# An Antibody Against the Helical Surface of ZapA

A lone phenylalanine stands among the many charged and polar side chains of this mostly helical site. It belongs to the cell division protein ZapA from Thiothrix lacustris, the target of an antibody Fv. Every structure and binding effect described here is computed, and none is measured.

Target sequence: MNSANALTLDVYRKMHDEQARLLRDLEDIYALVNVCRLALEDKGLDETDSTSVVLMLAVNNLFDMQERETERCKATELLAYPERQEGAQP

Starting antibody: VH: EVQLVESGGGLVKPGGSLRLSCAASGFSVSKDAMHWVRQAPGKGLEWVSSIRYTGSLIYYADSVKGRFTISRDNSGNSLFLQMNSLRVEDTAVYYCAREVVADPDDPTSKTIDNWGQGTLVTVSS VL: QSVLTQTPSASGTPGQRVTISCSGSRSNNLINRLYWFQQFPGAAPQLLIYRATNRLSGVPARFSGSKSDTSASLAISGLRSEDEAHYYCAAIDPSTRGLVFGGGTKVTVL

A model of the two together, with the target as the first chain:
């Protein structure tokens, strides 16, 4: 393997691996916020309560962020791990 | 052409186990969100389980947690549902379905327009 | 546990407009992401509408979706006998990350 190809692949792999870590961090933050929201819901607080609304908005936004980053992660996987692609056997 | 084909349904006694399979073609089952959805006879649709992108993003309906396990096979392009401790209320046609985000910059641009034909699970003594 | 509530039935004669509704219990975000499915007996559901108002390619224009803050509607204009089916609203629930289905609406063509 020539050095230029190895360095390029290393950069793509680092980029993809950071994005995968971001996805895990987003899930952790989402889980914490969602636990708080569910605790308020268990106390009967709903969409008329401002704290419950804010937490629901945060849950929705974190879900959307995770879905966007998932699509980016799929895209960088093509560059970082070409052996994993649909035309290649896993 | 995208195709999904469920199999593995049948008759089983309460407390038994079944493993459902969903064979996919035309896309990689490991890249898209996949769902199991069931429908009891004469009843509405009920979500069972989902797996989203990676194996660590797995979700279950409360009614099946601890009893059912969703998984994917990297080499066989298949989705599975291992069903343990089956109950009469698990009797249903089970469908697998594919979710695709059409626009990566708009996570609400999802479609769920690929479904299998369903496989019948009957839990009866 | 259905967080989406549908009218259980609707009916009309051929050529009429039939409207069915779906309401969310807690979140406008479910309504903004809402699917409408059509299901014939013995068949898998078929997607008609996504994001409450977007018609899937190939779906006849007489099917239309609309929404408000807490509810969505599916309208079938120029009702035909082949429209007799069950119709389900559905959405991805951010809190469970799974699909939530309404209870379904049986549309009868008289």
């Amino acid at each position: 393997m020539n050095s230029a190809n190895a360095l390029t692949l290393d950069v793509y792999r680092k980029m993809h691996d950071e994005q995968a870590r971001l996805l895990r961090d987003l899930e952790d933050i989402y889980a914490l916020v969602n636990v708080c929201r569910l605790a308020l819901e268990d106390k009967g607080l709903d969409e008329t309560d401002s704290t419950s609304v804010v937490l629901m908005l945060a849950v929705n936004n974190l879900f959307d962020m995770q879905e966007r980053e998932t699509e980016r992660c799929k895209a960088t996987e093509l560059l970082a791990y070409p052996e994993r692609q649909e035309g290649a056997q896993p | 052409e995208v195709q999904l084909v469920e199999s593995g349904g049948g008759l089983v006694k309460p407390g038994g186990s079944l493993r459902l399979s969903c064979a996919a073609s035309g896309f990689s089952v490991s890249k898209d969100a996949m769902h199991w959805v069931r429908q009891a006879p004469g009843k509405g649709l009920e979500w069972v389980s989902s797996i989203r992108y990676t194996g660590s993003l797995i979700y279950y309906a409360d009614s099946v947690k601890g009893r059912f396990t969703i998984s994917r096979d990297n080499s066989g392009n298949s989705l599975f549902l291992q069903m343990n401790s089956l109950r009469v209320e698990d009797t249903a046609v089970y469908y697998c379905a594919r979710e695709v985000v059409a626009d990566p910059d708009d996570p609400t641009s999802k479609t769920i327009d690929n479904w299998g034909q369903g496989t019948l699970v009957t839990v009866s003594s | 546990q259905s967080v989406l509530t549908q009218t259980p039935s609707a009916s009309g004669t051929p050529g009429q407009r039939v409207t069915i509704s779906c309401s969310g219990s807690r979140s406008n975000n479910l309504i903004n992401r809402l699917y409408w499915f059509q299901q014939f007996p013995g068949a898998a559901p078929q997607l008609l509408i996504y994001r409450a108002t977007n018609r899937l390619s190939g779906v006849p224009a007489r099917f239309s979706g609309s929404k408000s803050d807490t509810s969505a509607s599916l309208a079938i204009s120029g009702l035909r006998s082949e429209d007799e089916a069950h119709y389900y609203c559905a959405a991805i629930d951010p809190s469970t990350r799974g699909l939530v289905f309404g209870g379904g609406t049986k549309v009868t063509v008289l």

The prefixes H: and L: mark the heavy and light chains, each numbered sequentially; unprefixed residues belong to ZapA. Initially, CDR-L3 gathers around Phe63, while the heavy-chain loops cover the stretch from Asp64 to Glu77. Each trial alters the working design, the best so far, and is compared with it.

## The loops facing Glu67, Tyr30 and Glu27

Trial 1 combines H:E99I and L:S95T. H:Glu99 lies near the like-charged Glu67, and L:Ser95 makes backbone hydrogen bonds with Tyr30 and Asn34. The pair is predicted to be tolerated without benefit, and is not kept. The isoleucine finds no stable partner, while the threonine retains the bonds and packs against Arg37 and Met56. Heavy-chain contacts with Leu23, Glu71 and Gln85 are lost, perhaps offsetting any gain.

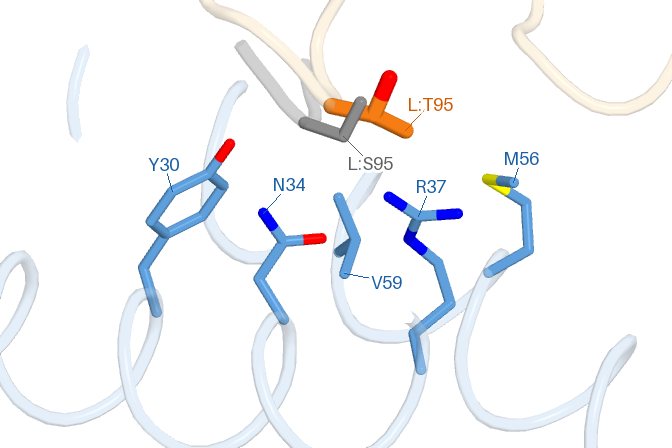
L:S95T is shown with the old side chain gray, the new one orange, and target residues including Tyr30, Asn34, Arg37 and Met56 blue. Each close-up shows one of several predicted models, with close polar atoms joined by dashes; the text goes by what most predictions agree on, which may be fewer bonds.

Trial 2 makes H:Y53K and H:L57K in CDR-H2. H:Tyr53 rests against Leu23, Thr70, Cys73 and Lys74 and hydrogen bonds to Glu77; H:Leu57 touches Glu27. Binding is predicted to weaken greatly. No reliable complex emerges, and this trial cannot apportion the loss between the two changes.

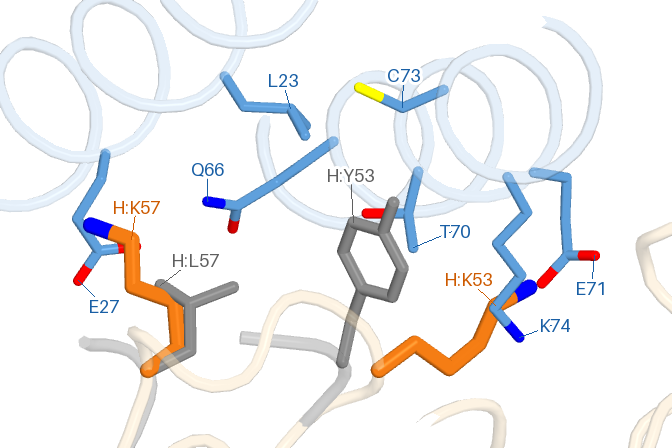
H:Y53K and H:L57K are overlaid on the earlier pose near Leu23, Glu27 and Lys74.

Trial 3 changes only the leucine against Glu27, with H:L57N. This is predicted to be advantageous and enters the working design. The asparagine has no lasting target contact, so the benefit may come from removing a greasy group beside a carboxylate that prefers water.

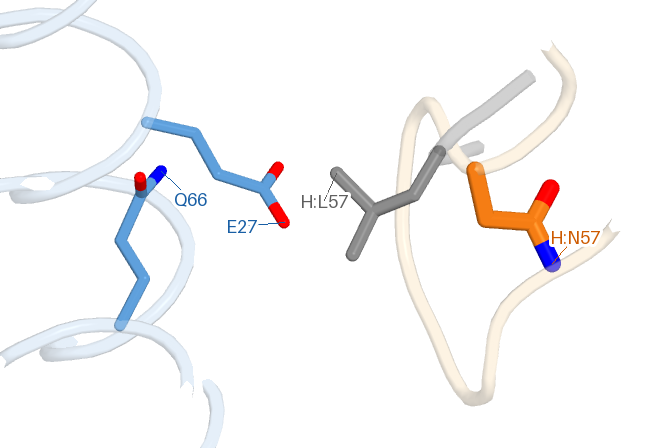
H:L57N appears with Glu27 and Gln66.

## Along the helix from Asp64 to Glu77

Trial 4, L:R33Y, replaces the CDR-L1 arginine that forms a salt bridge with Asp64. It is predicted to be severely damaging, leaving the antibody's placement uncertain. The likely reason is that neutral tyrosine cannot replace the charge pairing.

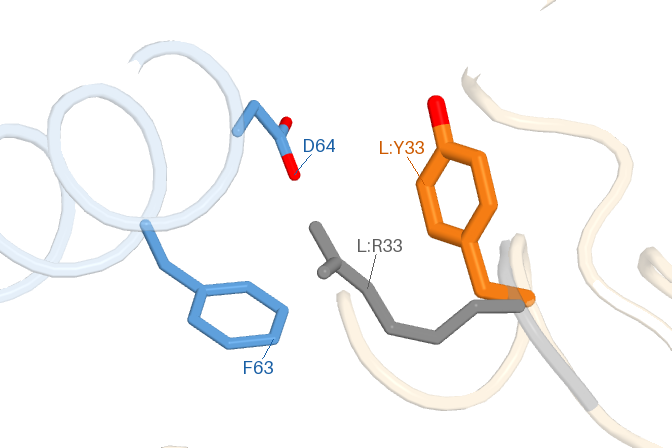
L:R33Y is superimposed on the earlier pose beside Phe63 and Asp64.

Trial 5 makes H:T54M in CDR-H2, where threonine grazes Leu23 and Glu27. Predicted binding hardly moves, so threonine stays. Methionine does settle against Leu23, but this hydrophobic contact apparently adds little.

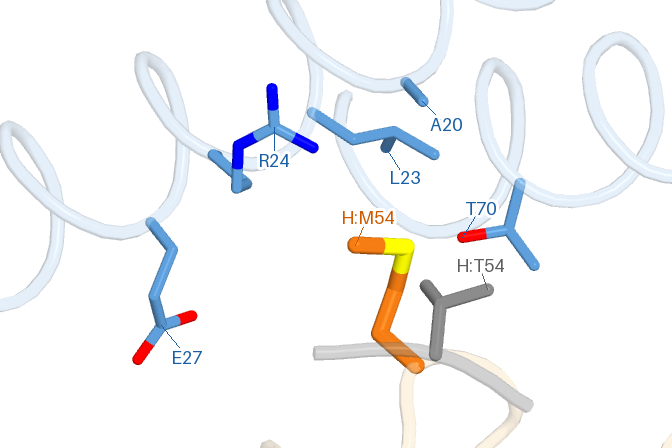
H:T54M is drawn with Leu23, Arg24 and Glu27.

Trial 6 pairs H:Y53D with H:K110N. The tyrosine now contacts Thr70, Cys73, Lys74 and Glu77, while H:Lys110 in CDR-H3 lies against Glu67 and forms a salt bridge with it. Together the changes are predicted to weaken binding sharply, and no dependable arrangement is found. Lost ring packing, a lost salt bridge or both could be responsible.

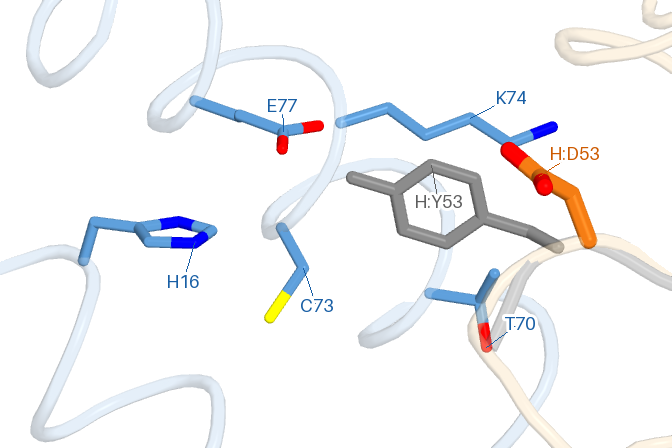
H:Y53D is shown near Thr70, Cys73, Lys74 and Glu77.

Trial 7, H:P107L, replaces a CDR-H3 proline resting on Arg68. The change is predicted to be neutral and is set aside. Leucine reaches both Arg68 and Glu71, and H:Thr108 also meets Arg68. H:Lys110 shifts its packing from Glu67 to Glu71 and gains a salt bridge there. The loop seems to have comparably good ways of meeting this helix.

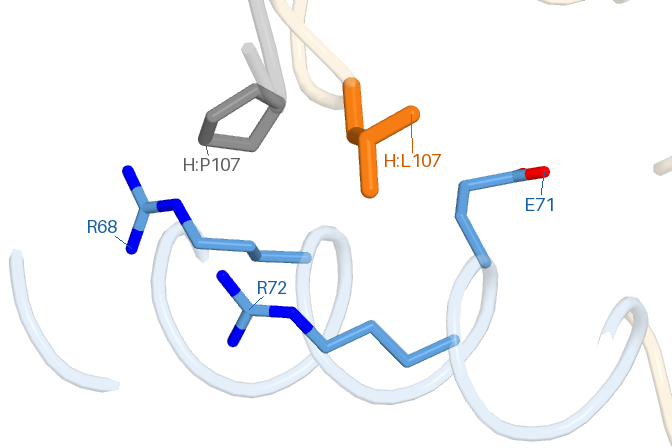
H:P107L appears near Arg68 and Glu71, with the old binder overlaid on the new pose.

Trial 8 makes H:Y53K alone, replacing the ring that touches Thr70, Cys73 and Lys74 and the hydroxyl bonded to Glu77. It is predicted to be highly damaging, with no trustworthy binding geometry. This change would suffice to explain trial 2. Every variant with a charge here fares badly, suggesting that the patch needs tyrosine's broad surface and polar tip.

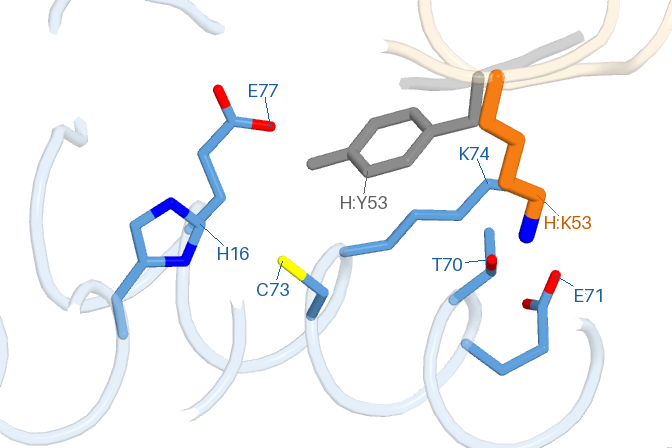
H:Y53K is placed on the earlier pose among Thr70, Cys73, Lys74 and Glu77.

## Around Phe63 and the light-chain edge

Trial 9 makes L:S27K in CDR-L1, where serine hydrogen bonds to Glu47 in a target loop. Lysine is predicted to be tolerated but no better, and is not retained. It lies along Glu41 and Met56 and forms a salt bridge with Glu41, probably trading one polar attachment for another of similar worth.

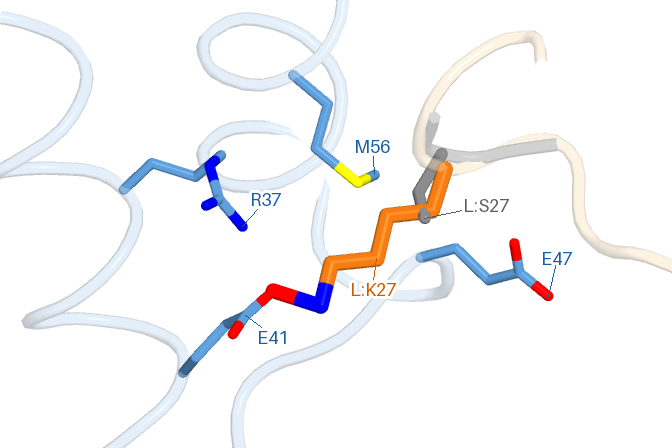
L:S27K is drawn with Glu41, Glu47 and Met56.

Trial 10, L:P94L, alters a CDR-L3 proline that sits against Asn60 and Phe63 and makes a backbone hydrogen bond with Tyr30. Much weaker binding is predicted, and the new contacts cannot be assigned. Proline's compact, rigid ring may shape the loop to fit Phe63 in a way leucine cannot.

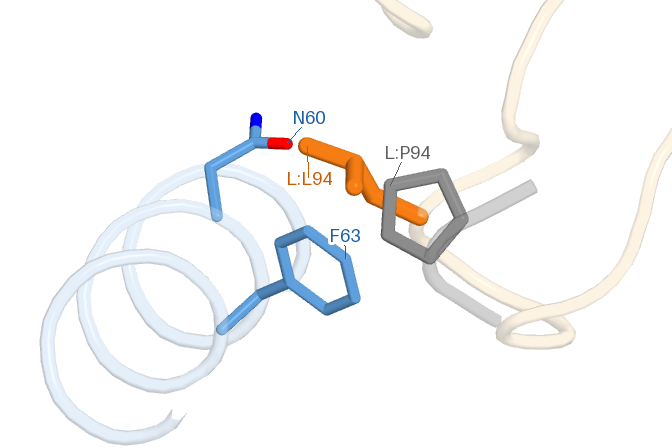
L:P94L is shown beside Asn60 and Phe63.

Trial 11, H:R52G, replaces the CDR-H2 arginine paired with Glu67. This is predicted to be very damaging, and no convincing complex results. Glycine both removes a salt bridge and frees the backbone, and either might matter.

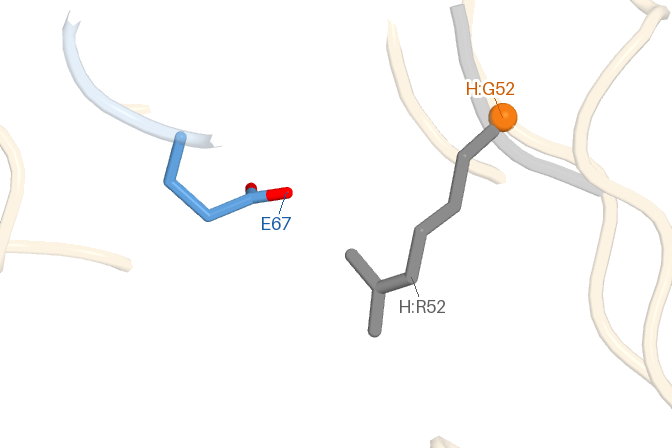
H:R52G is overlaid on the earlier pose next to Glu67.

Trial 12 changes the same partner of Glu67 with H:R52I. It too is predicted to weaken binding greatly, leaving the interface unresolved. Since a bulky, less flexible residue also fails, arginine's charge and reach are probably what count.

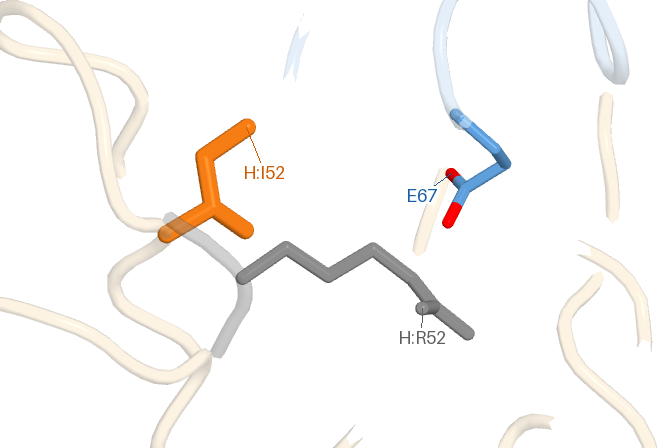
H:R52I appears with Glu67.

Trial 13 combines H:T108I in CDR-H3 with L:N29D in CDR-L1. The original residues only brush Asp64 and Asn60, respectively. The pair is predicted to be severely damaging and yields no reliable structure. An added negative charge may suit this acidic target poorly, but neither change is isolated.

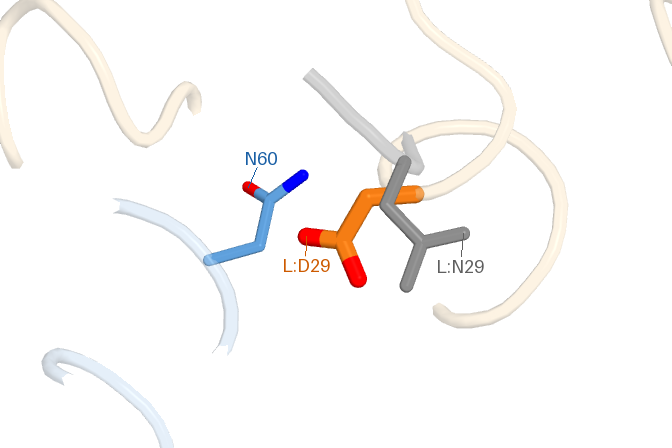
L:N29D is superimposed on the earlier pose near Asn60.

Trial 14 makes L:N29K at that same glancing contact with Asn60. Predicted binding falls steeply, with no clear placement for the antibody. So slight a contact does not explain the loss. Asparagine may support the loop's shape, or the position may accept neither charge.

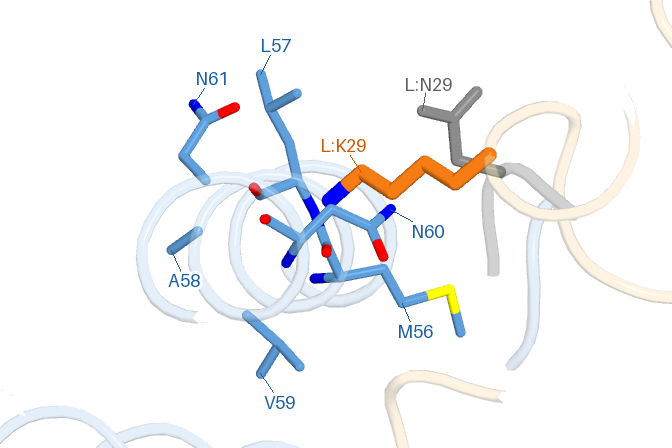
L:N29K is set on the earlier pose beside Met56, Val59 and Asn60.

## CDR-H1 and the third loops

Trial 15 makes H:K31M in CDR-H1. The lysine has a backbone hydrogen bond with Lys74 and also hydrogen bonds to Gln85. The change is predicted to strengthen binding and is carried forward. Methionine preserves the backbone bond and nestles against Lys74, Glu77 and Leu78. Its uncharged chain plausibly suits their hydrocarbon portions while avoiding repulsion from Lys74.

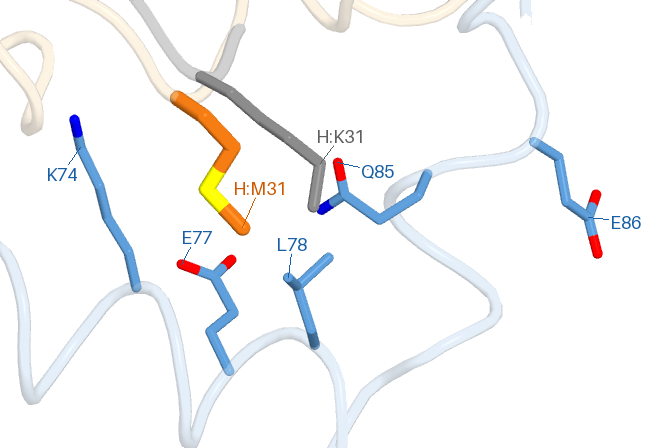
H:K31M is shown with Lys74, Glu77, Leu78 and Gln85.

Trial 16 joins H:F27L to L:S95N. H:Phe27 in CDR-H1 skims Ala88, and L:Ser95 has its backbone bonds with Tyr30 and Asn34. The combination is predicted to be damaging and is dropped. Leucine makes no persistent contact; asparagine keeps the Tyr30 bond and touches Arg37 but loses Asn34. Elsewhere, H:Lys110 and L:Arg33 gain contacts while H:Val101 and H:Pro107 lose packing. Either change could be shifting the fit.

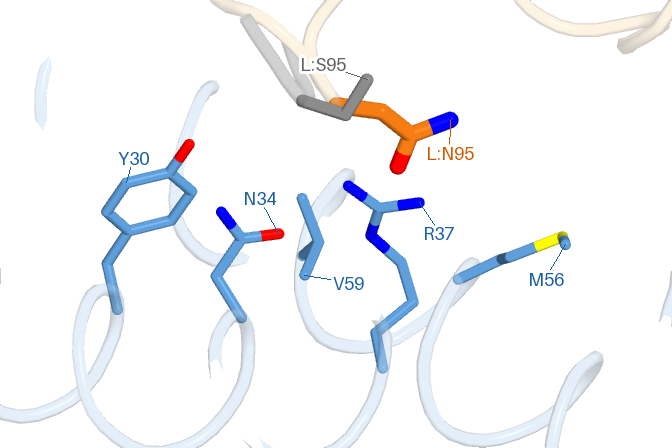
L:S95N is drawn near Tyr30, Asn34 and Arg37.

Trial 17 combines H:S28L and H:V101T. The CDR-H1 serine just reaches Gln85, and the CDR-H3 valine leans on Glu71. This pair is predicted to be advantageous and is kept. Leucine packs against Gln85, Gly87 and Ala88, while threonine, similar in shape to valine, retains the packing and adds a hydrogen bond to Glu71. Hydrogen bonds also appear from H:Tyr59 to Glu27 and L:Gln1 to Glu41, while that from L:Pro94 to Tyr30 disappears. Both changes look chemically useful, but their contributions cannot be separated.

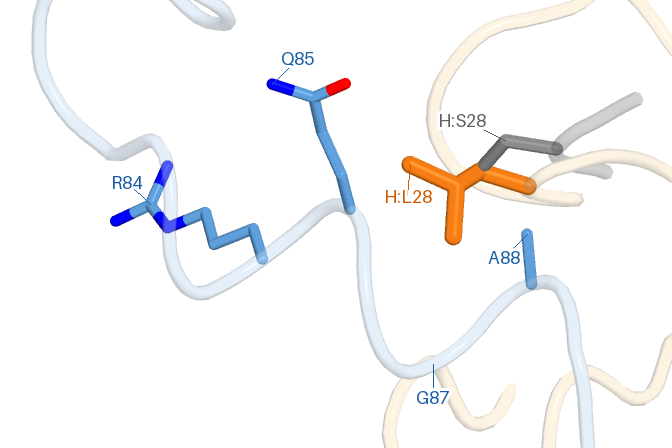
H:S28L appears beside Gln85, Gly87 and Ala88.

## The interface as a whole

The best design carries H:S28L, H:K31M, H:L57N and H:V101T. It is predicted to bind far better than the starting antibody, through a confidently modelled interface.

Final antibody: VH: EVQLVESGGGLVKPGGSLRLSCAASGFLVSMDAMHWVRQAPGKGLEWVSSIRYTGSNIYYADSVKGRFTISRDNSGNSLFLQMNSLRVEDTAVYYCAREVTADPDDPTSKTIDNWGQGTLVTVSS VL: QSVLTQTPSASGTPGQRVTISCSGSRSNNLINRLYWFQQFPGAAPQLLIYRATNRLSGVPARFSGSKSDTSASLAISGLRSEDEAHYYCAAIDPSTRGLVFGGGTKVTVL

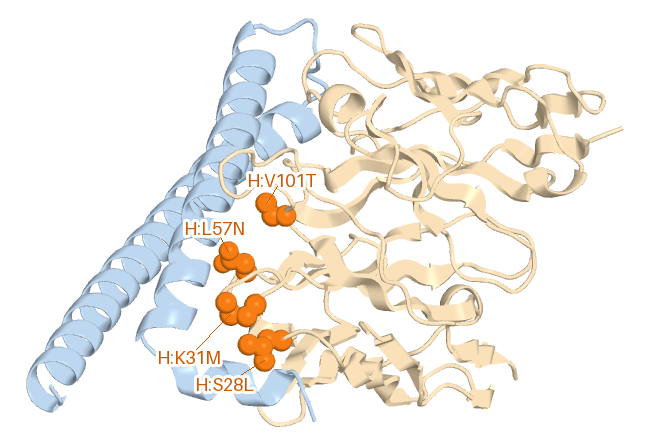
The final complex shows ZapA in pale blue, the antibody in pale orange and the changed side chains as orange spheres.

The predictions favor long, positive side chains facing the acidic helix: H:Arg52 at Glu67 and L:Arg33 at Asp64. They also favor aromatic H:Tyr53 between Thr70 and Glu77, rigid L:Pro94 against Phe63, and neutral L:Asn29. H:Lys110 and L:Arg97 supply further salt bridges, although neither is tested alone.

Around this core, they favor hydrophobic side chains in CDR-H1 and small polar ones near glutamates. H:Met31 and H:Asn57 each have individual support, while H:Leu28 and H:Thr101 are supported as a pair. They argue against removing either tested arginine, replacing L:Pro94 with leucine, or putting a charge in place of H:Tyr53 or L:Asn29. Extra contacts alone do not ensure stronger predicted binding.